# Shaping a nanobody against a cold shock domain protein

The target is a cold shock domain-containing protein from an Actinomycetes bacterium, or possibly one domain of it.

Target sequence: MKGVMLWFDEAKDYGFILTEDEERLYVNRDGFVDGAPVGRCARLPVRLMVAERDGRRMATEVSLVSEEPHGRARRRSTAIRASWR

Starting nanobody (VHH): QVQLQESGGGLVQAGGSLRLSCAASGSTLTDYDFGWYRQAPGKEREFVAGIYYGDFTYYADSVKGRFTISRDNDTVYLQMNSLKPEDTAVYYCAAVDIDDPYGSTSFTYWGQGTQVTVSS

Here is the predicted structure of the unmutated complex.
Amino acid sequence: MKGVMLWFDEAKDYGFILTEDEERLYVNRDGFVDGAPVGRCARLPVRLMVAERDGRRMATEVSLVSEEPHGRARRRSTAIRASWR
Amino acid sequence: QVQLQESGGGLVQAGGSLRLSCAASGSTLTDYDFGWYRQAPGKEREFVAGIYYGDFTYYADSVKGRFTISRDNDTVYLQMNSLKPEDTAVYYCAAVDIDDPYGSTSFTYWGQGTQVTVSS
Repeated sequence: MKGVMLWFDEAKDYGFILTEDEERLYVNRDGFVDGAPVGRCARLPVRLMVAERDGRRMATEVSLVSEEPHGRARRRSTAIRASWR
Repeated sequence: QVQLQESGGGLVQAGGSLRLSCAASGSTLTDYDFGWYRQAPGKEREFVAGIYYGDFTYYADSVKGRFTISRDNDTVYLQMNSLKPEDTAVYYCAAVDIDDPYGSTSFTYWGQGTQVTVSS
């Protein structure tokens, strides 16, 4: 299924994805195929699978879509909040 | 641990506007993701709009361009413009703590709802 990144906190090693069905799904670092996004990731398109663990749904096998969004040209506060800082 | 109370619902003419409010008490608003949901009689509850960490906003296609979610100190808003009869529903405010790694995959806290009725 498809979704977009909401955020990922590199210090806590988890974040959330908003799915195409408008569900907010938990994802940890191990859920990413090619590693979690570094820095600002809001709105980055992803492909994912849903897994169920301990009765809770979460994202797994998450990959960033190959057509990368370009970084925002304007100064935005979300870039400052990126977890790599 | 957060309590949500919706207000601003009512009866409005098609093409009109309403602003819904969701007062949040018991915690700081920046610690939560918020959503507006609606449920019409005989239908499932559906997502309307969300405001997430860093003030990232997202809208259902059916309301995109007509509705605006926002927040200030202790209140989340839904500005509803160009209202249509199909927008008639009970509107719910919802919240989830952004720091709960094992929290719900959906929103944990829900308001009681406010009725919006759009006539003809």

The site lies mostly on the target's strands, which offer aliphatic side chains (Val4, Leu6, Leu18), aromatic rings (Trp7, Tyr14, Phe16, Tyr26) and charges (Glu22, Glu23, Arg24, Arg56). Its loops add Glu20, Arg40 and Ala42.

All structures and effects described here are model predictions, untested by experiment. Each design modifies the best so far, the incumbent, beginning with a nanobody that has no reliable pose on the target. Numbering is sequential along each chain, and residues belong to the binder unless assigned to the target.

## D99R

Asp99 sits in CDR3, the third binding loop, and has no contacts that can be trusted. With arginine in its place, computed binding goes down. The pose is still uncertain, so contacts cannot explain the loss.

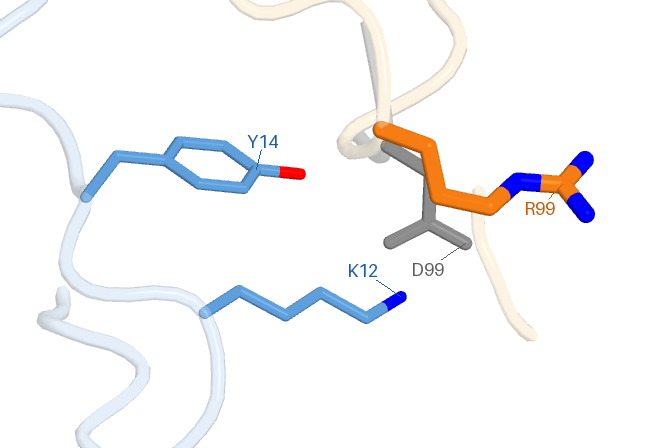
D99R near target Lys12 and Tyr14, with the old side chain gray, the new one orange and target residues blue. Here and below, any dashes link polar atoms that lie close in one sampled model; some don't hold up in repeat predictions, and the text doesn't count them.

## G54L+Y58H

Gly54 and Tyr58 lie in CDR2, also without defined partners. This design is a poorer predicted binder than the start, which remains the incumbent. No dependable pose emerges to suggest why.

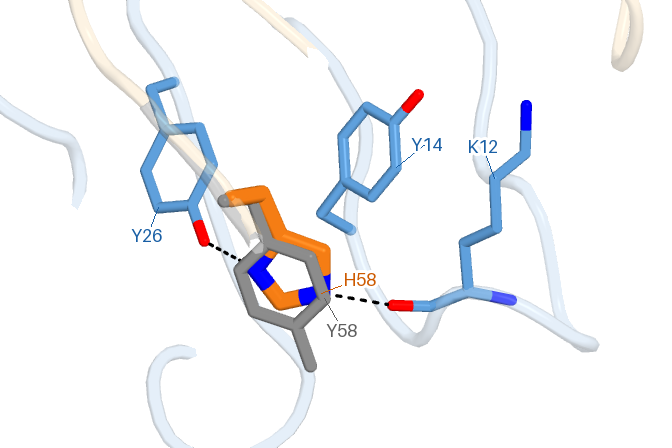
Y58H near target Lys12, Tyr14 and Tyr26, with the old binder laid onto the new pose.

## G54E+D97R

This pair adds an acid to CDR2 and reverses a charge in CDR3, at positions with no established contacts. The modelled interaction gets stronger, and the design becomes the incumbent.

There is now a credible pose, in which Glu54 forms a salt bridge with target Arg40 and Arg97 just grazes target Arg24. The new charge pair plausibly anchors CDR2, although the two changes cannot be credited separately.

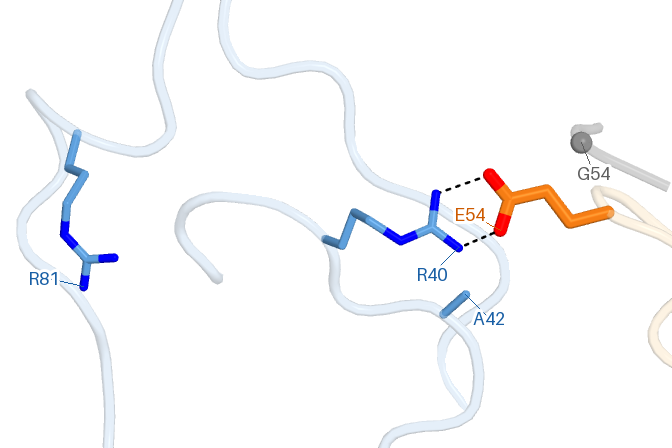
G54E beside target Arg40, Ala42 and Arg81.

## Y52F+D99F+P101S+S104G

In CDR2, Tyr52 rests against target Leu6, Leu18 and Arg24. In CDR3, Asp99 and Pro101 make backbone hydrogen bonds to target Tyr14 and Arg56, respectively. Pro101 also meets target Tyr26, while Ser104 brushes target Phe16 and Arg24.

Computed binding drops sharply, and the pose becomes unreliable. Losing a proline and gaining a glycine may loosen CDR3 too much, but any of the four changes could contribute.

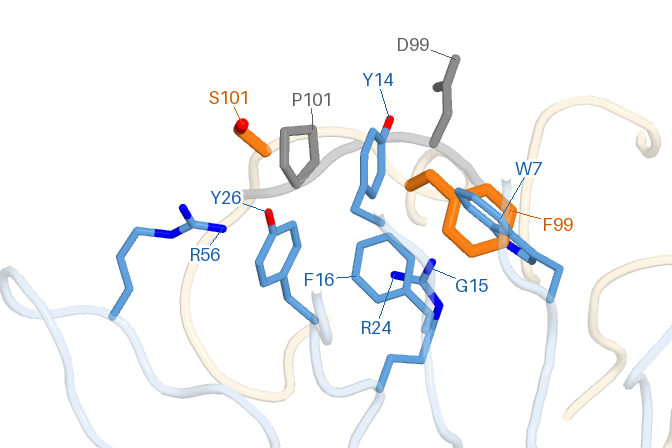
D99F and P101S laid onto the earlier pose, near target Trp7, Tyr14, Phe16, Tyr26 and Arg56.

## Y58S+R97N

Tyr58 lies against target Leu18 and Glu22, and Arg97 hardly reaches target Arg24. Predicted affinity is about the same, so the incumbent stays.

Ser58 hydrogen-bonds to target Glu22, Asn97 remains marginal, and Asp99 gains a salt bridge with target Lys12. These polar contacts may offset the lost ring packing.

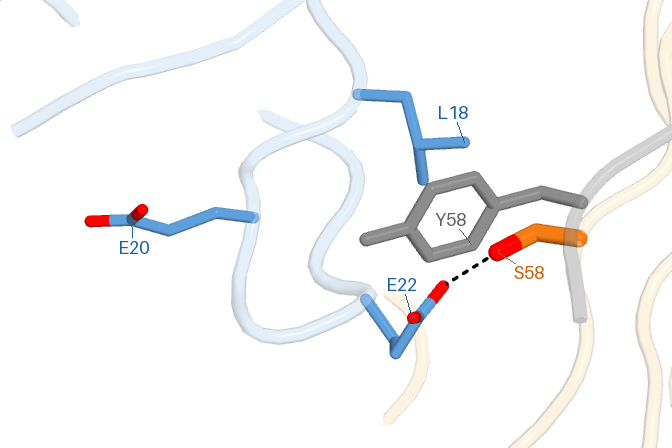
Y58S beside target Leu18, Glu20 and Glu22.

## F56Y

Phe56 in CDR2 covers target Val4, Leu18 and Arg43. Adding a hydroxyl is expected to enhance affinity, and the change is carried forward.

Tyr56 has the same partners, so the contacts alone do not explain the gain. A ring with a polar tip may suit a patch where hydrophobic side chains border an arginine.

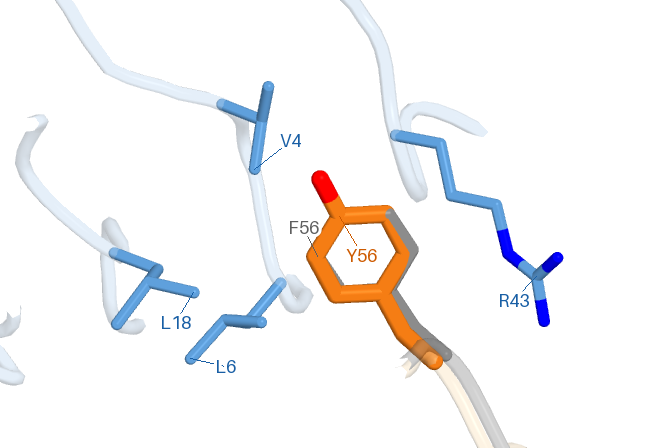
F56Y among target Val4, Leu6, Leu18 and Arg43.

## G103P+S104K

In CDR3, Gly103 makes no lasting target contact and Ser104 only skims target Arg24. The result is a better predicted binder, which takes over as incumbent.

Pro103 lightly touches target Phe16 and Arg24, Lys104 has no steady partner, and Thr105 loses its packing against target Glu23. With so little new contact, the benefit might come from proline stiffening the loop, though the lysine could also matter.

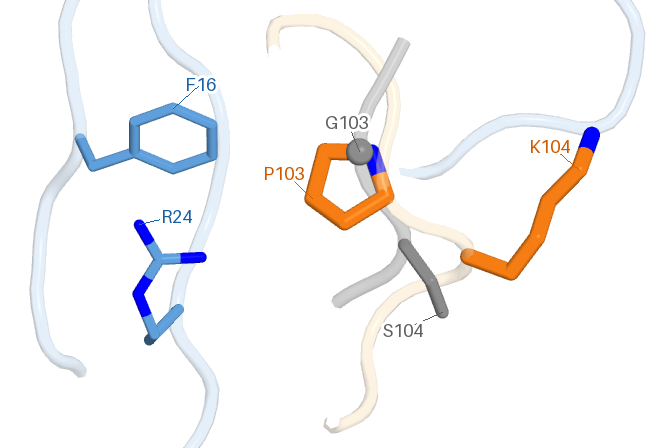
G103P and S104K with target Phe16 and Arg24.

## Y58D

In this incumbent, Tyr58 contacts target Leu18 and Glu22 and hydrogen-bonds to the backbone of target Glu20. Aspartate makes the modelled interaction much weaker, leaving no trustworthy pose.

Serine was tolerated here in an earlier design, so losing the ring is probably not the whole cause. Repulsion from target Glu20 and Glu22 is a likely factor.

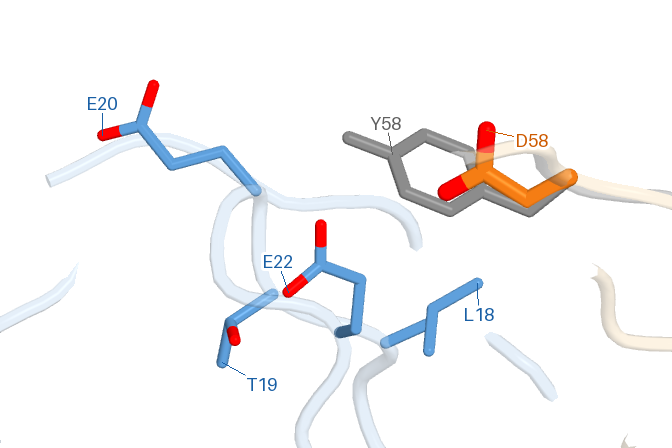
Y58D laid onto the earlier pose, beside target Leu18, Thr19, Glu20 and Glu22.

## Y58R+T105G

The same tyrosine, on target Leu18 and Glu22, changes along with Thr105, a CDR3 residue now without a stable contact. Computed binding is essentially unchanged, and the pair is not adopted.

Arg58 keeps the packing, hydrogen-bonds to the backbone of target Thr19 and forms a salt bridge with target Glu22. The charges match, but an exposed salt bridge may only repay the cost of shedding water.

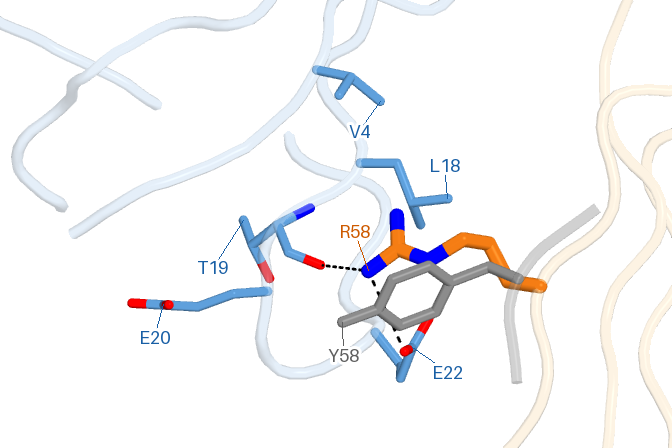
Y58R near target Leu18, Thr19, Glu20 and Glu22.

## D100S+Y102I

Within CDR3, Asp100 grazes target Phe16 and Tyr102 leans on target Arg56. Replacing both is expected to reduce affinity.

Ser100 brushes target Tyr14 and Phe16, and Ile102 scarcely reaches target Arg56. Pro103 picks up target Tyr26, while Pro101 loses target Tyr14. A flat ring may suit the arginine better than a branched chain does, though the serine's share is unknown.

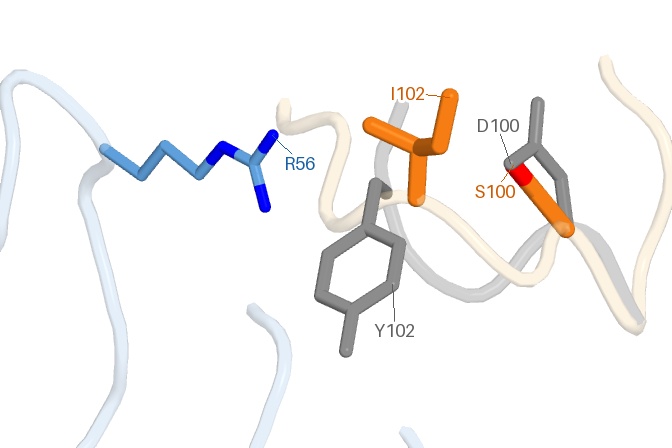
Y102I and D100S with target Arg56.

## P101M

Pro101 sits against target Tyr14. This single change gives a far poorer predicted binder.

Met101 settles on target Tyr26 instead, and Ile98 gains packing with target Trp7, but Tyr102 comes off target Arg56. The proline probably holds CDR3 in a shape that flexible methionine cannot maintain.

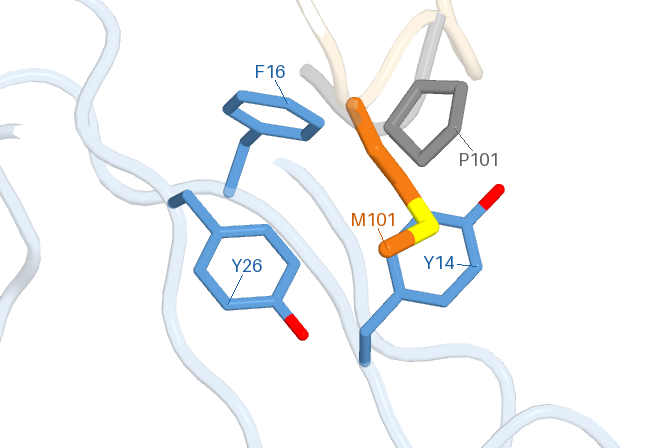
P101M among target Tyr14, Phe16 and Tyr26.

## Y58R+P103S

Tyr58 engages target Leu18, Glu20 and Glu22, while Pro103 has only glancing contact with target Phe16 and Arg24. The modelled interaction gets weaker.

Arg58 again bonds to target Thr19 and Glu22. Ser103 grazes target Arg56, which gains a backbone hydrogen bond from Pro101 but loses Tyr102's packing. Since Y58R was tolerated alongside T105G, removing the proline is the likelier cause.

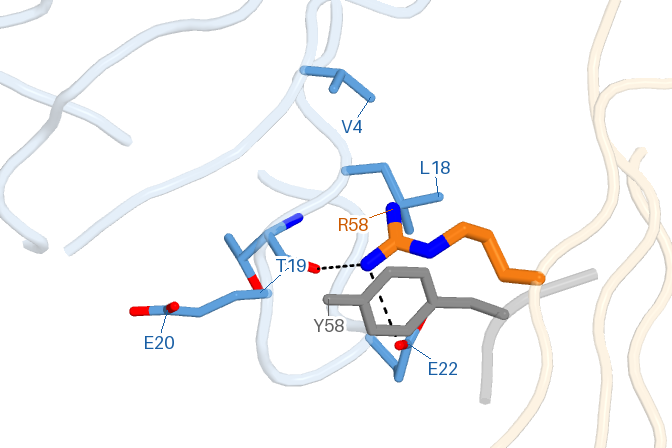
Y58R with target Val4, Leu18, Thr19, Glu20 and Glu22.

## D33A+Y58I

Asp33 in CDR1 lies against target Arg24 and forms a salt bridge with it, and Tyr58 occupies the patch around target Leu18 and Glu22. Computed binding falls steeply, with no convincing pose left.

Alanine cannot pair with arginine, and isoleucine lacks tyrosine's hydrogen-bonding group. Either loss could be responsible.

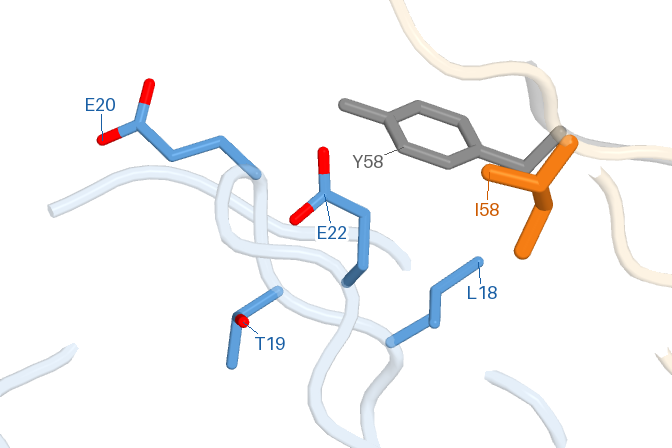
Y58I laid onto the earlier pose, near target Leu18, Thr19, Glu20 and Glu22.

## D33W+I98M+P101L+T105W

Asp33 pairs with target Arg24, Ile98 makes backbone hydrogen bonds to target Trp7 and Arg24, and Pro101 meets target Tyr14. Thr105 has no regular partner.

Predicted affinity is much lower, and the binder can no longer be placed reliably. The design removes a salt bridge and a proline while adding considerable bulk, so several causes are plausible.

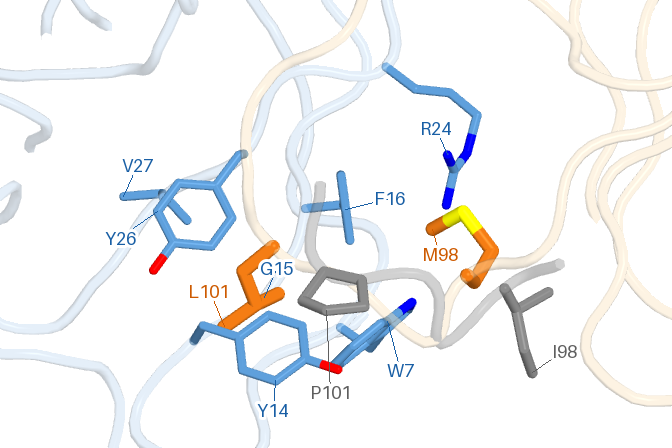
I98M and P101L laid onto the earlier pose, near target Trp7, Tyr14, Phe16, Arg24 and Tyr26.

## F34V

Phe34 in CDR1 has no persistent contact with the target. Shrinking it to valine weakens the modelled interaction.

Val34 has no such contact either, although Ile98 gains packing against target Trp7. The contacts do not account for the loss, which may reflect altered support for the loops within the nanobody.

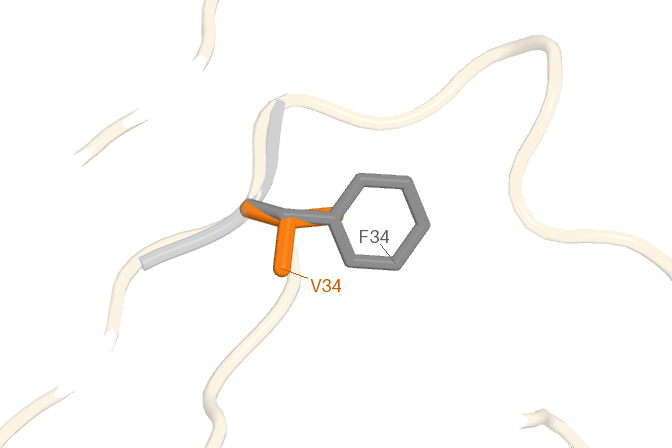
F34V with the old binder laid onto the new pose and no target residue close enough to draw.

## D33S+Y58F+D100S+Y102M

Asp33 bridges to target Arg24, and Tyr58 contacts target Leu18, Glu20 and Glu22. Asp100 skims target Phe16, and Tyr102 rests on target Arg56.

Together these changes are expected to reduce affinity greatly, and no clear pose survives. Two acids, a hydroxyl and an aromatic ring disappear at once, so the blame cannot be assigned.

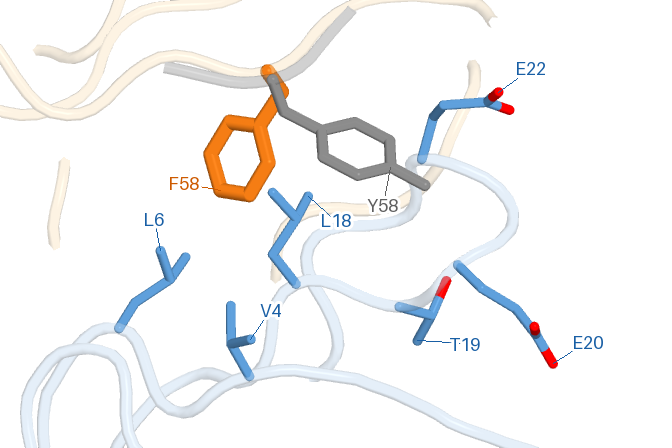
Y58F laid onto the earlier pose, near target Leu18, Thr19, Glu20 and Glu22.

## Y52W+Y102Q

Tyr52 fits against target Leu6, Leu18 and Arg24, and Tyr102 against target Arg56. This design is a much poorer predicted binder, with an uncertain pose.

Tryptophan may be too large for the space by the leucines, and glutamine may be a poor substitute for a ring against arginine.

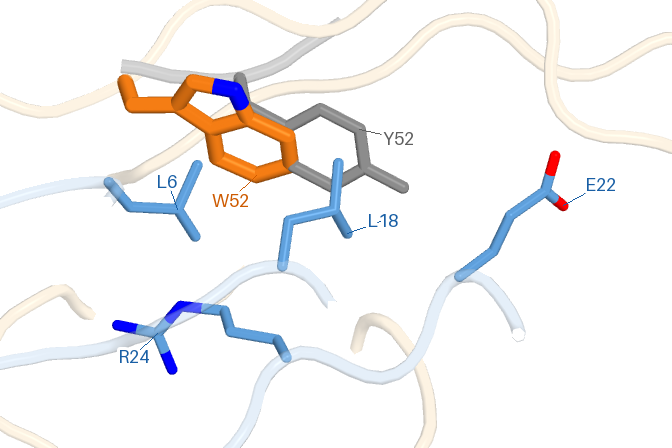
Y52W among target Leu6, Leu18, Glu22 and Arg24.

## Y53W+Y56F

In CDR2, Tyr53 contacts target Trp7, while Tyr56 covers target Val4, Leu18 and Arg43. Computed binding goes down a long way, and the placement becomes unreliable.

Phe56 was less favorable in earlier designs but still allowed a pose. That points to the bulkier Trp53, although it is not tested alone.

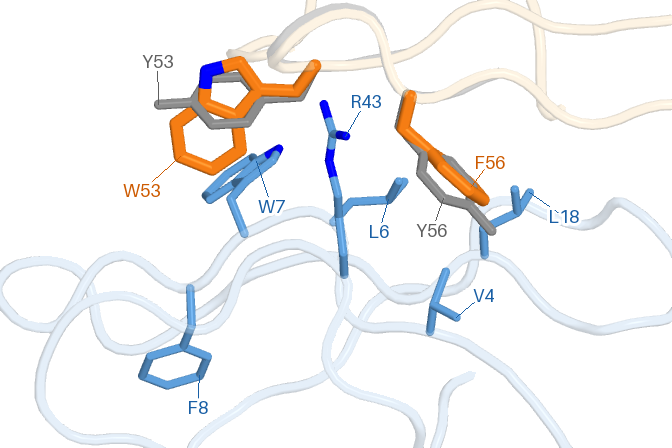
Y56F and Y53W laid onto the earlier pose, near target Val4, Leu6, Trp7, Leu18 and Arg43.

## F34V+Y58R+T105G+T108D

Of these residues, only Tyr58 steadily touches the target, at its Leu18, Glu20 and Glu22. Phe34 is in CDR1, and both threonines are in CDR3. The modelled interaction gets stronger, and all four changes are kept.

Arg58 retains the packing and bonds to the target's Thr19 backbone and Glu22 side chain. The other new residues make no lasting contact, but Ile98 gains packing with target Trp7 and Pro101 a backbone hydrogen bond to target Arg56. F34V alone was unfavorable and Y58R+T105G neutral, so the gain may come from Asp108 or from the changes acting together.

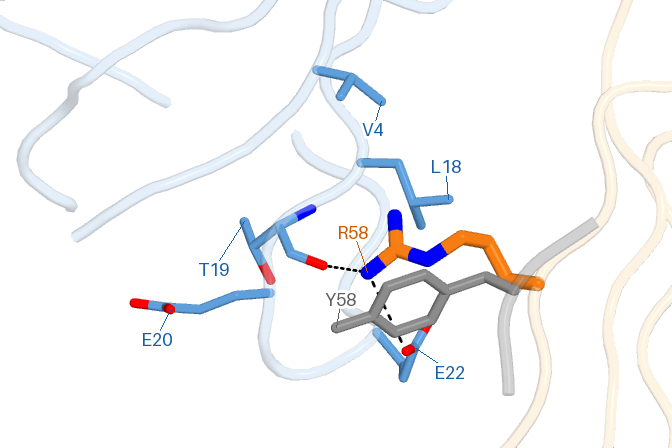
Y58R beside target Val4, Leu18, Thr19, Glu20 and Glu22.

## What this target wants from a binder

The best design overall carries F34V+G54E+F56Y+Y58R+D97R+G103P+S104K+T105G+T108D. It is a far better predicted binder than the start, with a confidently modelled interface.

Final sequence: QVQLQESGGGLVQAGGSLRLSCAASGSTLTDYDVGWYRQAPGKEREFVAGIYYEDYTRYADSVKGRFTISRDNDTVYLQMNSLKPEDTAVYYCAAVRIDDPYPKGSFDYWGQGTQVTVSS

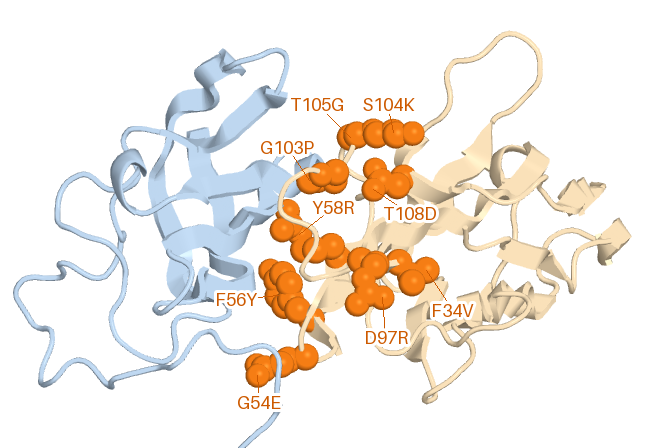
The whole final complex, with the target pale blue, the binder pale orange and side chains that differ from the start as orange spheres.

The predictions favor CDR2 tyrosines over the target's hydrophobic strands: Tyr52 on target Leu6 and Leu18, Tyr53 on target Trp7, and Tyr56 on target Val4, Leu18 and Arg43. Complementary charges surround them, with Asp33 paired to target Arg24, Glu54 to target Arg40, and Arg58 to target Glu22, which framework Phe47 also touches. Position 58 can accommodate tyrosine or serine too, suggesting a preference for a hydrogen-bond donor.

In CDR3, they favor what appears to be a firmly shaped loop. Pro101 and Pro103 meet target Tyr14 and Phe16, Ile98 meets target Trp7, and the Tyr102 ring lies on target Arg56. Backbone hydrogen bonds from residues 98, 99 and 101 help fasten the loop, while Val96 and Ser106 engage target Arg24.

The clearest things to avoid, by these predictions, are an acid at position 58 and the loss of Pro101. Designs that replace Asp33, Tyr102 or Pro103, or put tryptophan at 52 or 53, also fare worse, though always with other changes present. Finally, context matters: Val34 lowers computed binding on its own, yet belongs to the best combination.